Substitutions in a nanobody against a START-like domain

The target was a START-like domain-containing protein from Bacteroidota.

Target sequence: MGRTKLQLEFLFKASPNILYTFLTTPACIVRWFCDKAEVDEHQITYSWSGNEEVALILADHEEEVLRLKWADSDYDSEYLEFKISESPVTGETILELTDFCDENELNDTRQYWNQQIKNLQKECGG

Starting nanobody, numbered sequentially along the chain: QLQLVETGGGLVKPGGSLRLSCVVSGFSIGNFIMAWVRQAPGKELEWVSSISGFSGKTYYEDSVKGRFTISTDNAKNTLYLQMSSLKPEDTAVYYCARARIILGELRITHWGQGTQVTVSS

The two are predicted to dock like this:
């Protein structure tokens, strides 16, 4: 079973600044994604039920891009990316999400992110 | 090649002790969540204990708390499970495992061949 890229696009009423804050500020991250978060210049540490996952920051361009690499990934070319922009037509904030998964888990991974982003939209004002 | 090799199992009387070892090659255990899981005959897999390579935080299933101790030796890339006060219900195949959070849940990604622990009079 191979690895496949998943790309999703979501609309937000929240500004790029607010959305970026909810991706990078520990107190905000825990409102939608995980139980605990710690952020420093080089990495984000997430926790679920006391279990930690470390994400290395590959790129961090304020209000534009957060690209992460899981420290325990077996796949060096894979990443988790949040890309923020604004629609030139509507002015709405656009979040482009890129992740990777096994082909047989594509639907589960899509549903997972749909739910997480729905929670994020609720917490940050849409 | 990733390998997890368990040793140290055997037959032991109730109240006895065993120390399981898991020698790991192909990755550094200090970068991962490592775990012991077990499967008794005809039963589902059960999480026994885990340890974070990042923080050293440990978890124990309730029935083994106070009796089992998980530890690592990063210089030898080896995971241990010290078992004491063993009971017949601890009889199982014990597996060394590497785990990670996938979709918000802890899941096994790699495991070894297992080592048999039998506790009987």

All structures and binding outcomes described here were computed predictions, and none was measured in an experiment.

The first mutant combined Arg98His and Leu106Thr in the nanobody's CDR3 loop, where Arg98 formed a salt bridge with target Asp74 and Leu106 rested against target Asn51. It was predicted to bind much more weakly than the starting design, which remained the template. No reliable binding pose emerged. Histidine is shorter than arginine and mostly uncharged, so it may have lost the salt bridge, but either substitution could have been responsible.

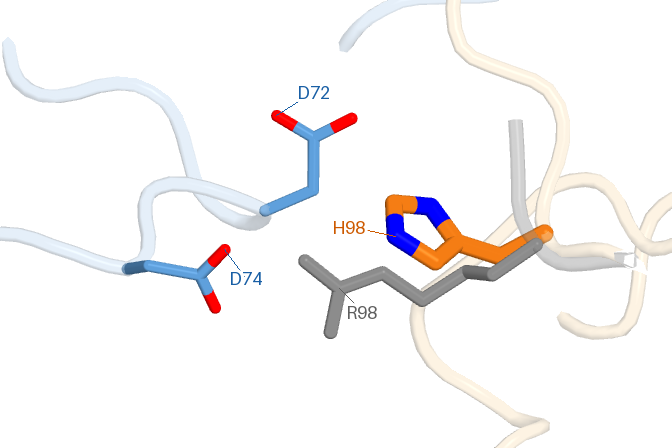
Arg98His laid onto the template's pose near target Asp72 and Asp74, with the old side chain gray, the new one orange and target residues blue. Each close-up shows one of several predicted models, with close polar atoms joined by dashes; the discussion ignores those that don't recur across predictions.

Arg100Lys and Ile101Leu came next, also in CDR3. Arg100 lay against target Asp72 and formed a salt bridge with it, while Ile101 touched target Trp48, Asn51 and Glu53, with a backbone hydrogen bond to Glu53. The pair was predicted to be strongly deleterious, and the nanobody could not be placed with confidence. Charge and hydrophobicity were conserved, suggesting that side-chain shape mattered at one or both positions.

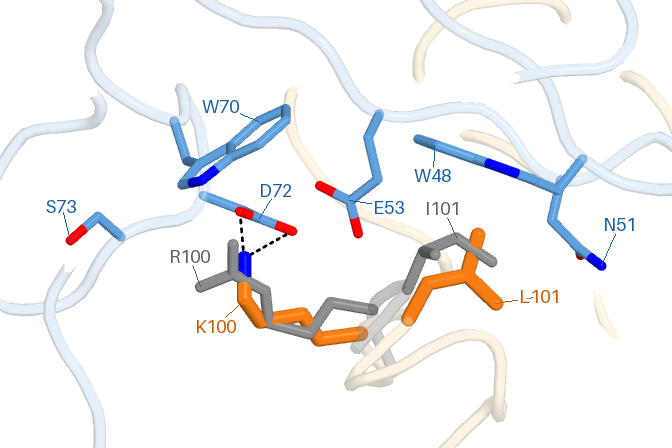
Arg100Lys and Ile101Leu with target Trp48, Asn51, Glu53, Trp70 and Asp72.

Ile101Met changed the same contact with the target's strands and was paired with Arg107Tyr, at a CDR3 residue that only grazed target Glu105. Predicted binding was much weaker, and the complex was too uncertain to interpret. A flexible methionine may have fitted poorly, or losing a positive charge may have mattered beside this acidic surface.

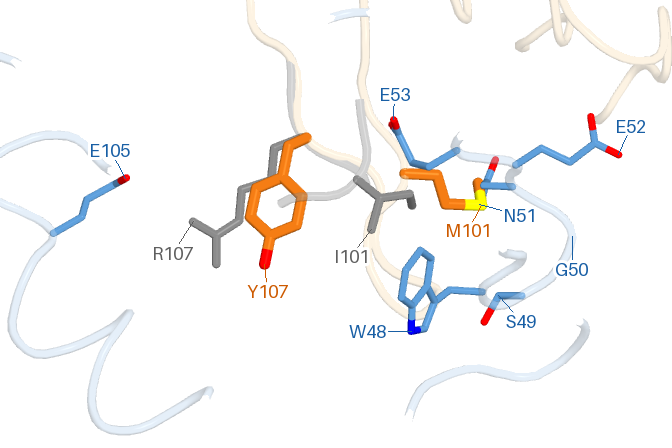
Ile101Met and Arg107Tyr overlaid on the template's pose near target Trp48, Asn51, Glu53 and Glu105.

Arg98Lys and Leu106Phe altered the nanobody's partners for target Asp74 and Asn51, respectively. This mutant was predicted to bind far more weakly and had no dependable pose. Lysine might not have reproduced arginine's reach and hydrogen bonding, and phenylalanine might have been too bulky, but their effects could not be separated.

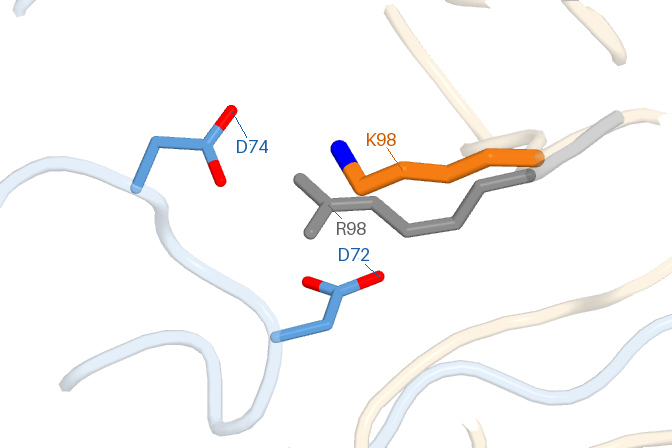
Arg98Lys beside target Asp72 and Asp74.

Ser55Lys replaced a CDR2 serine that hydrogen-bonded to target Glu52, while Leu103Ala shortened a CDR3 leucine lying against the target's helical residues Asp108, Thr109 and Tyr112. Together they were predicted to be highly deleterious, leaving the binding mode unresolved. Alanine probably gave up much of the helix contact, and any attraction between the new lysine and Glu52 seemed unable to compensate.

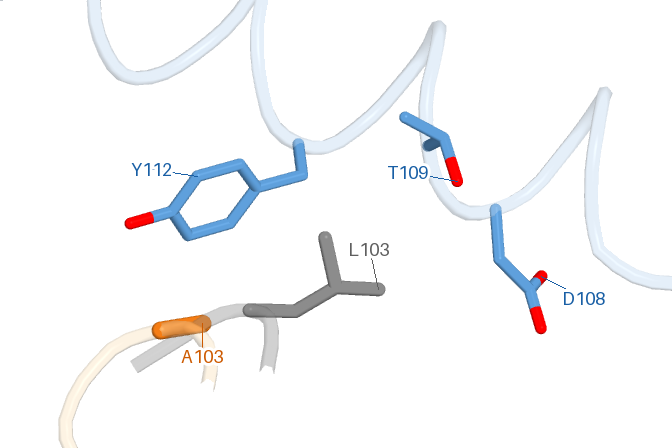
Leu103Ala laid onto the template's pose with target Asp108, Thr109 and Tyr112.

The next mutant joined Asn31Lys, at a CDR1 residue that brushed target Asp72, to Arg98His, at the salt bridge with target Asp74. It was predicted to bind much more weakly, and its contacts could not be assigned. Both mutants containing His98 had now fared poorly, consistent with a need for arginine there, although neither tested that substitution alone.

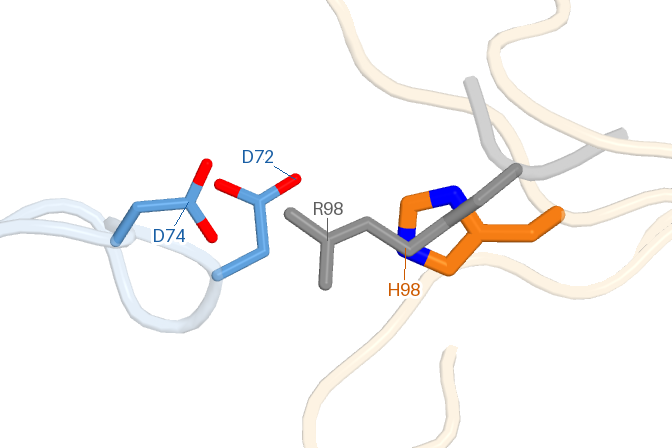
Arg98His near target Asp72 and Asp74.

Phe32His was a single substitution in CDR1, where the phenylalanine ring leaned on target Asp72. The mutant was predicted to bind much more tightly and became the template. His32 sat against the same aspartate, so no new contact accounted for the gain. A plausible reason was that a polar ring capable of hydrogen bonding made a better neighbor for an acidic residue than a purely hydrophobic ring did.

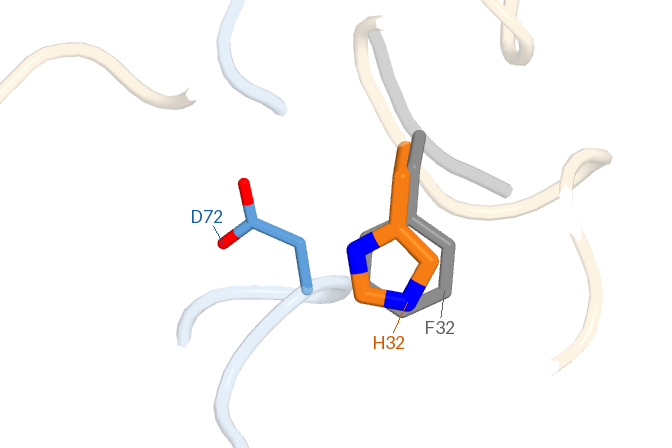
Phe32His beside target Asp72.

On the His32 template, Leu106Ser replaced the CDR3 side chain that rested on target Asn51. The substitution was predicted to be strongly deleterious and gave no trustworthy pose. Here the loss could be assigned to position 106 alone. A small polar serine probably could not cover the same surface or support the loop as leucine did.

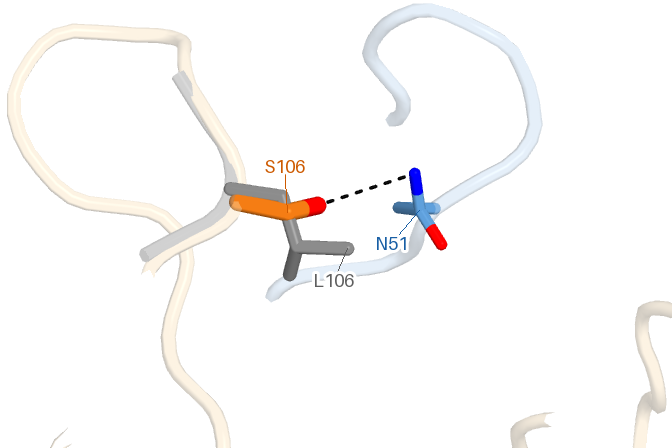
Leu106Ser next to target Asn51.

Lys57Arg and Ile101Val were then made together. Lys57 in CDR2 had paired with target Glu52 in the starting design but had no consistent partner in this template, and Ile101 still met target Trp48, Asn51 and Glu53. The mutant was predicted to bind more tightly, and both substitutions joined His32 in the template. Arg57 formed a salt bridge with Glu52, Val101 preserved isoleucine's contacts and backbone hydrogen bond, and nanobody Arg100 gained a contact with target Trp70. Arginine's longer reach, a closer fit around the smaller valine, or both may have helped.

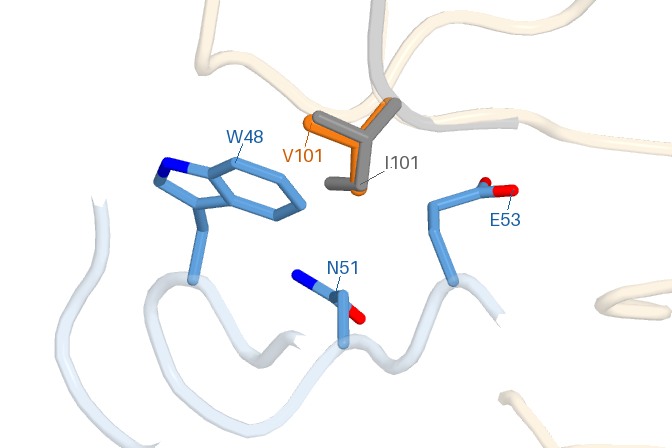
Ile101Val with target Trp48, Asn51 and Glu53.

Arg100Tyr was combined with the reversion Val101Ile. Arg100 now touched target Trp70 as well as pairing with Asp72, and Val101 lay on the target's strands. Much weaker binding was predicted, with no well-defined complex. Tyrosine cannot supply the positive charge for a salt bridge, which was a likely cause, though the restored isoleucine might have contributed.

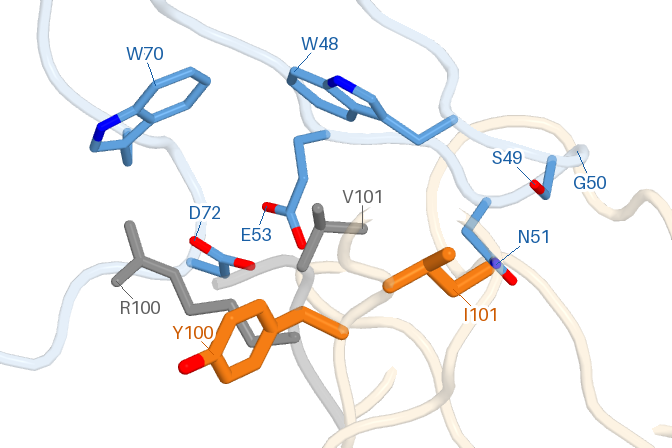
Arg100Tyr and Val101Ile overlaid on the template's pose near target Trp48, Asn51, Glu53, Trp70 and Asp72.

Arg100Tyr was also made alone, replacing the partner of target Trp70 and Asp72 while leaving Val101 in place. It was predicted to be strongly deleterious, and again the pose was uncertain. This substitution was therefore sufficient for a large loss, presumably because an aromatic ring could not stand in for the charge pair with Asp72.

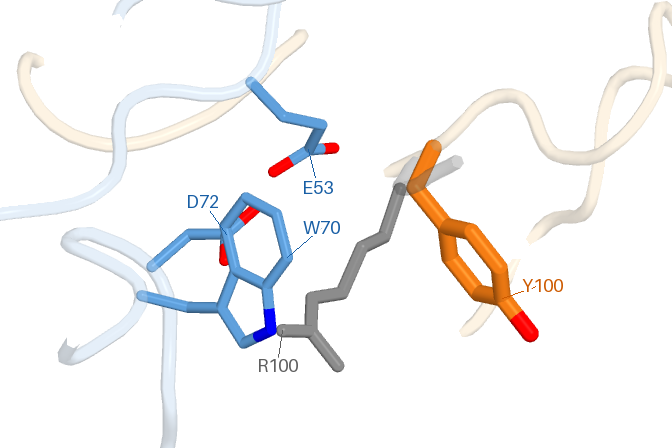
Arg100Tyr laid onto the template's pose with target Glu53, Trp70 and Asp72.

Ser52Tyr enlarged a CDR2 residue that, in this template, hydrogen-bonded to the target's Glu52. The mutant was predicted to bind more weakly and was set aside. Tyr52 instead lay against target Asn51 and hydrogen-bonded to it. These new contacts apparently did not make up for losing a small side chain's bond to the glutamate.

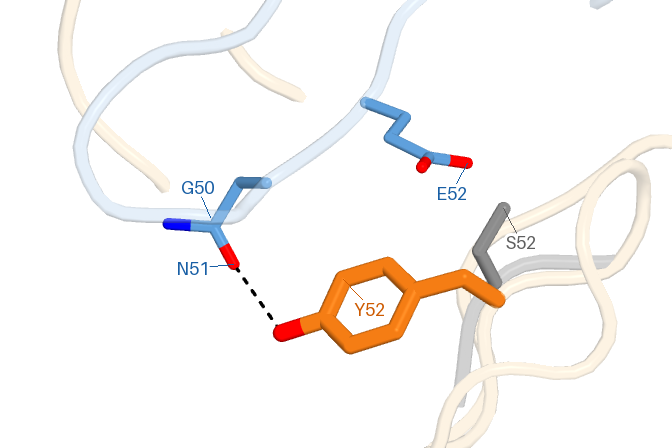
Nanobody Ser52Tyr beside target Gly50, Asn51 and Glu52.

His32Phe restored the original CDR1 residue. By this stage, His32 both touched target Asp72 and hydrogen-bonded to its backbone. The reversion was predicted to be deleterious, so histidine stayed. Phe32 still met Asp72 but lacked the hydrogen bond, and nanobody Arg100 lost its contact with target Trp70, although nanobody Phe54 gained one with Asp72. The exchange had now favored histidine in both directions, supporting the idea that the ring's polarity mattered.

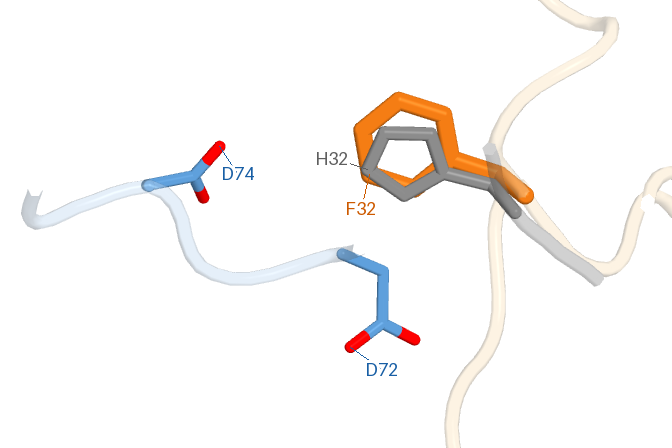
His32Phe near target Asp72 and Asp74.

Phe54His and Arg100Leu changed two loops at once. Phe54 in CDR2 covered target Val54 and Ala71, while Arg100 engaged target Trp70 and Asp72. This combination was predicted to bind far more weakly, and no convincing pose was found. Leucine could not keep the salt bridge, and histidine may have suited the nonpolar patch less well than phenylalanine.

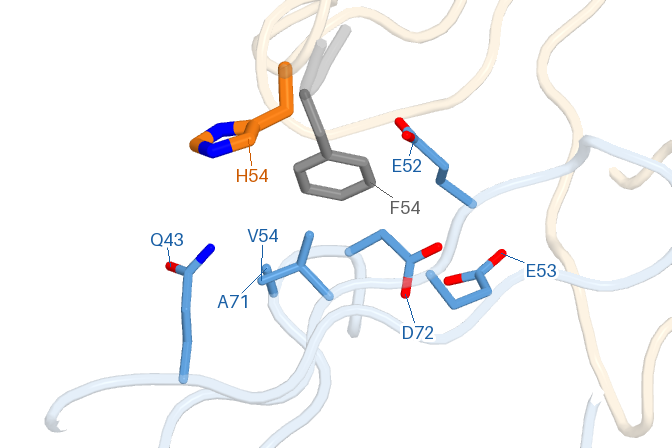
Nanobody Phe54His overlaid on the template's pose near target Glu52, Val54, Ala71 and Asp72.

Asn31Ile and Glu105Pro involved residues with little direct contact: Asn31 skimmed target Ala71 and Asp72, and the nanobody's own Glu105, in CDR3, had no stable partner on the target. The pair was predicted to be highly deleterious, without a reliable pose. The template's contacts did not explain this. Proline may have distorted CDR3, since it restricts the backbone wherever it sits.

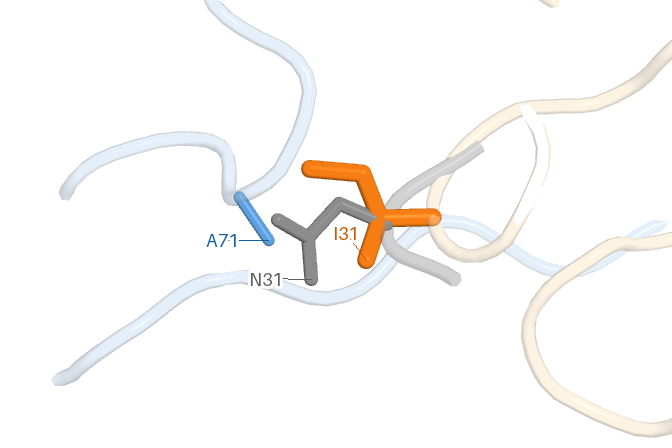
Asn31Ile beside target Ala71.

Phe54Pro and Leu106Pro replaced the ring lying on target Val54 and Ala71 and the leucine lying on target Asn51. The prediction was for much weaker binding. Pro54 still touched Val54 but no longer reached Ala71, while Pro106 stayed against Asn51. Reduced hydrophobic coverage and altered loop backbones were both plausible causes.

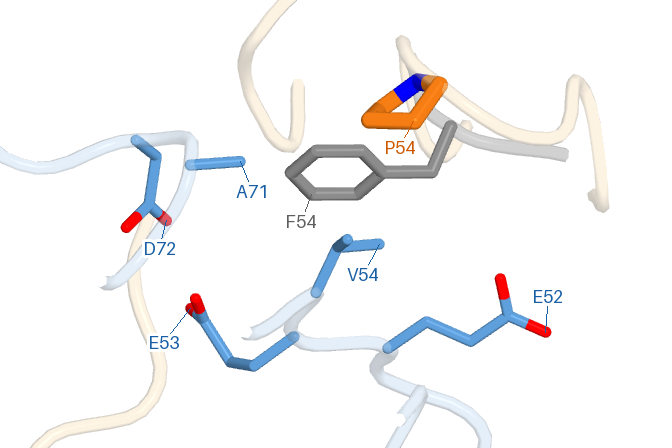
Nanobody Phe54Pro with target Glu52, Glu53, Val54, Ala71 and Asp72.

Arg57Ala removed the side chain bridging to target Glu52, and the accompanying Val101Met lengthened the one facing target Trp48, Asn51 and Glu53. The mutant was predicted to bind more weakly than the template. Ala57 made no lasting contact, whereas Met101 retained valine's partners and backbone hydrogen bond. The missing salt bridge was the visible difference, but methionine could also have carried a cost.

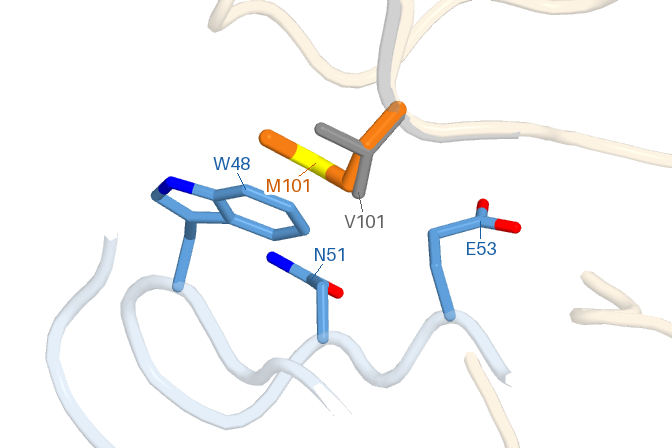
Val101Met, from the double mutant, with target Trp48, Asn51 and Glu53.

Val101Met alone changed the same strand contact while keeping Arg57. It was predicted to be deleterious and was not adopted. Met101 again touched target Trp48, Asn51 and Glu53 and kept the backbone hydrogen bond, so the contacts offered no explanation. Compact, branched valine may have held the backbone in a more suitable shape. The preceding loss therefore could not be blamed simply on Arg57Ala.

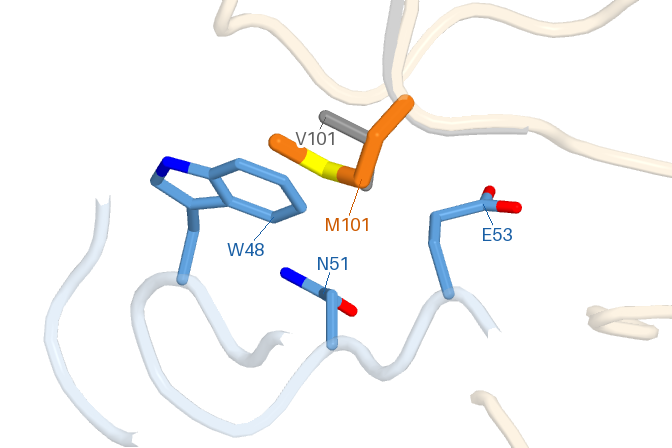
Val101Met as a single substitution beside target Trp48, Asn51 and Glu53.

The best design carried Phe32His, Lys57Arg and Ile101Val. It had a confidently modelled interface and was predicted to bind much more tightly than the starting nanobody.

Final sequence: QLQLVETGGGLVKPGGSLRLSCVVSGFSIGNHIMAWVRQAPGKELEWVSSISGFSGRTYYEDSVKGRFTISTDNAKNTLYLQMSSLKPEDTAVYYCARARVILGELRITHWGQGTQVTVSS

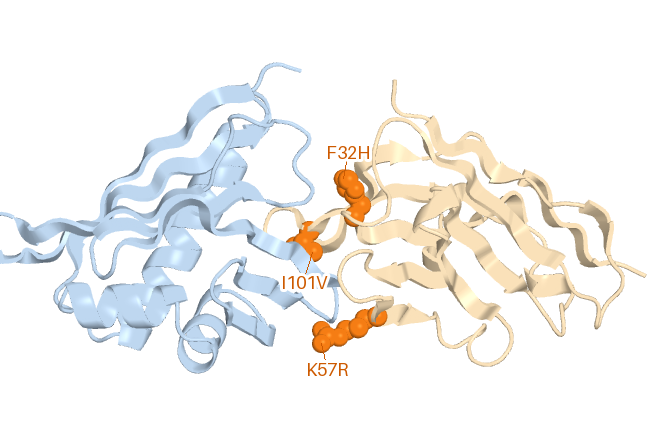
The final complex, with the target pale blue, the nanobody pale orange and the side chains that differ from the start as orange spheres.

Overall, the predictions favored a binder that met this target's acidic residues with arginines and hydrogen-bonding side chains. On the target's loop, Asp72 was best served by nanobody His32 and Arg100, both supported by single substitutions, while Asp74 paired with Arg98. Target Glu52 was engaged by Ser52, Ser55 and Arg57 of CDR2. Hydrophobic side chains of suitable size completed the interface: Phe54 on target Val54 and Ala71, compact Val101 on target Trp48, Asn51 and Glu53, Leu103 on the target's helix, and Ile33 and Leu106 on target Asn51. The evidence for nanobody positions 54, 55, 57, 98 and 103 came only from double mutants, and Ile33 was never varied.

The predictions argued against tyrosine at nanobody positions 52 and 100, phenylalanine at 32, methionine at 101 and serine at 106. With less certainty, they also discouraged prolines in the binding loops and any replacement of Arg98 or Arg100, even by lysine.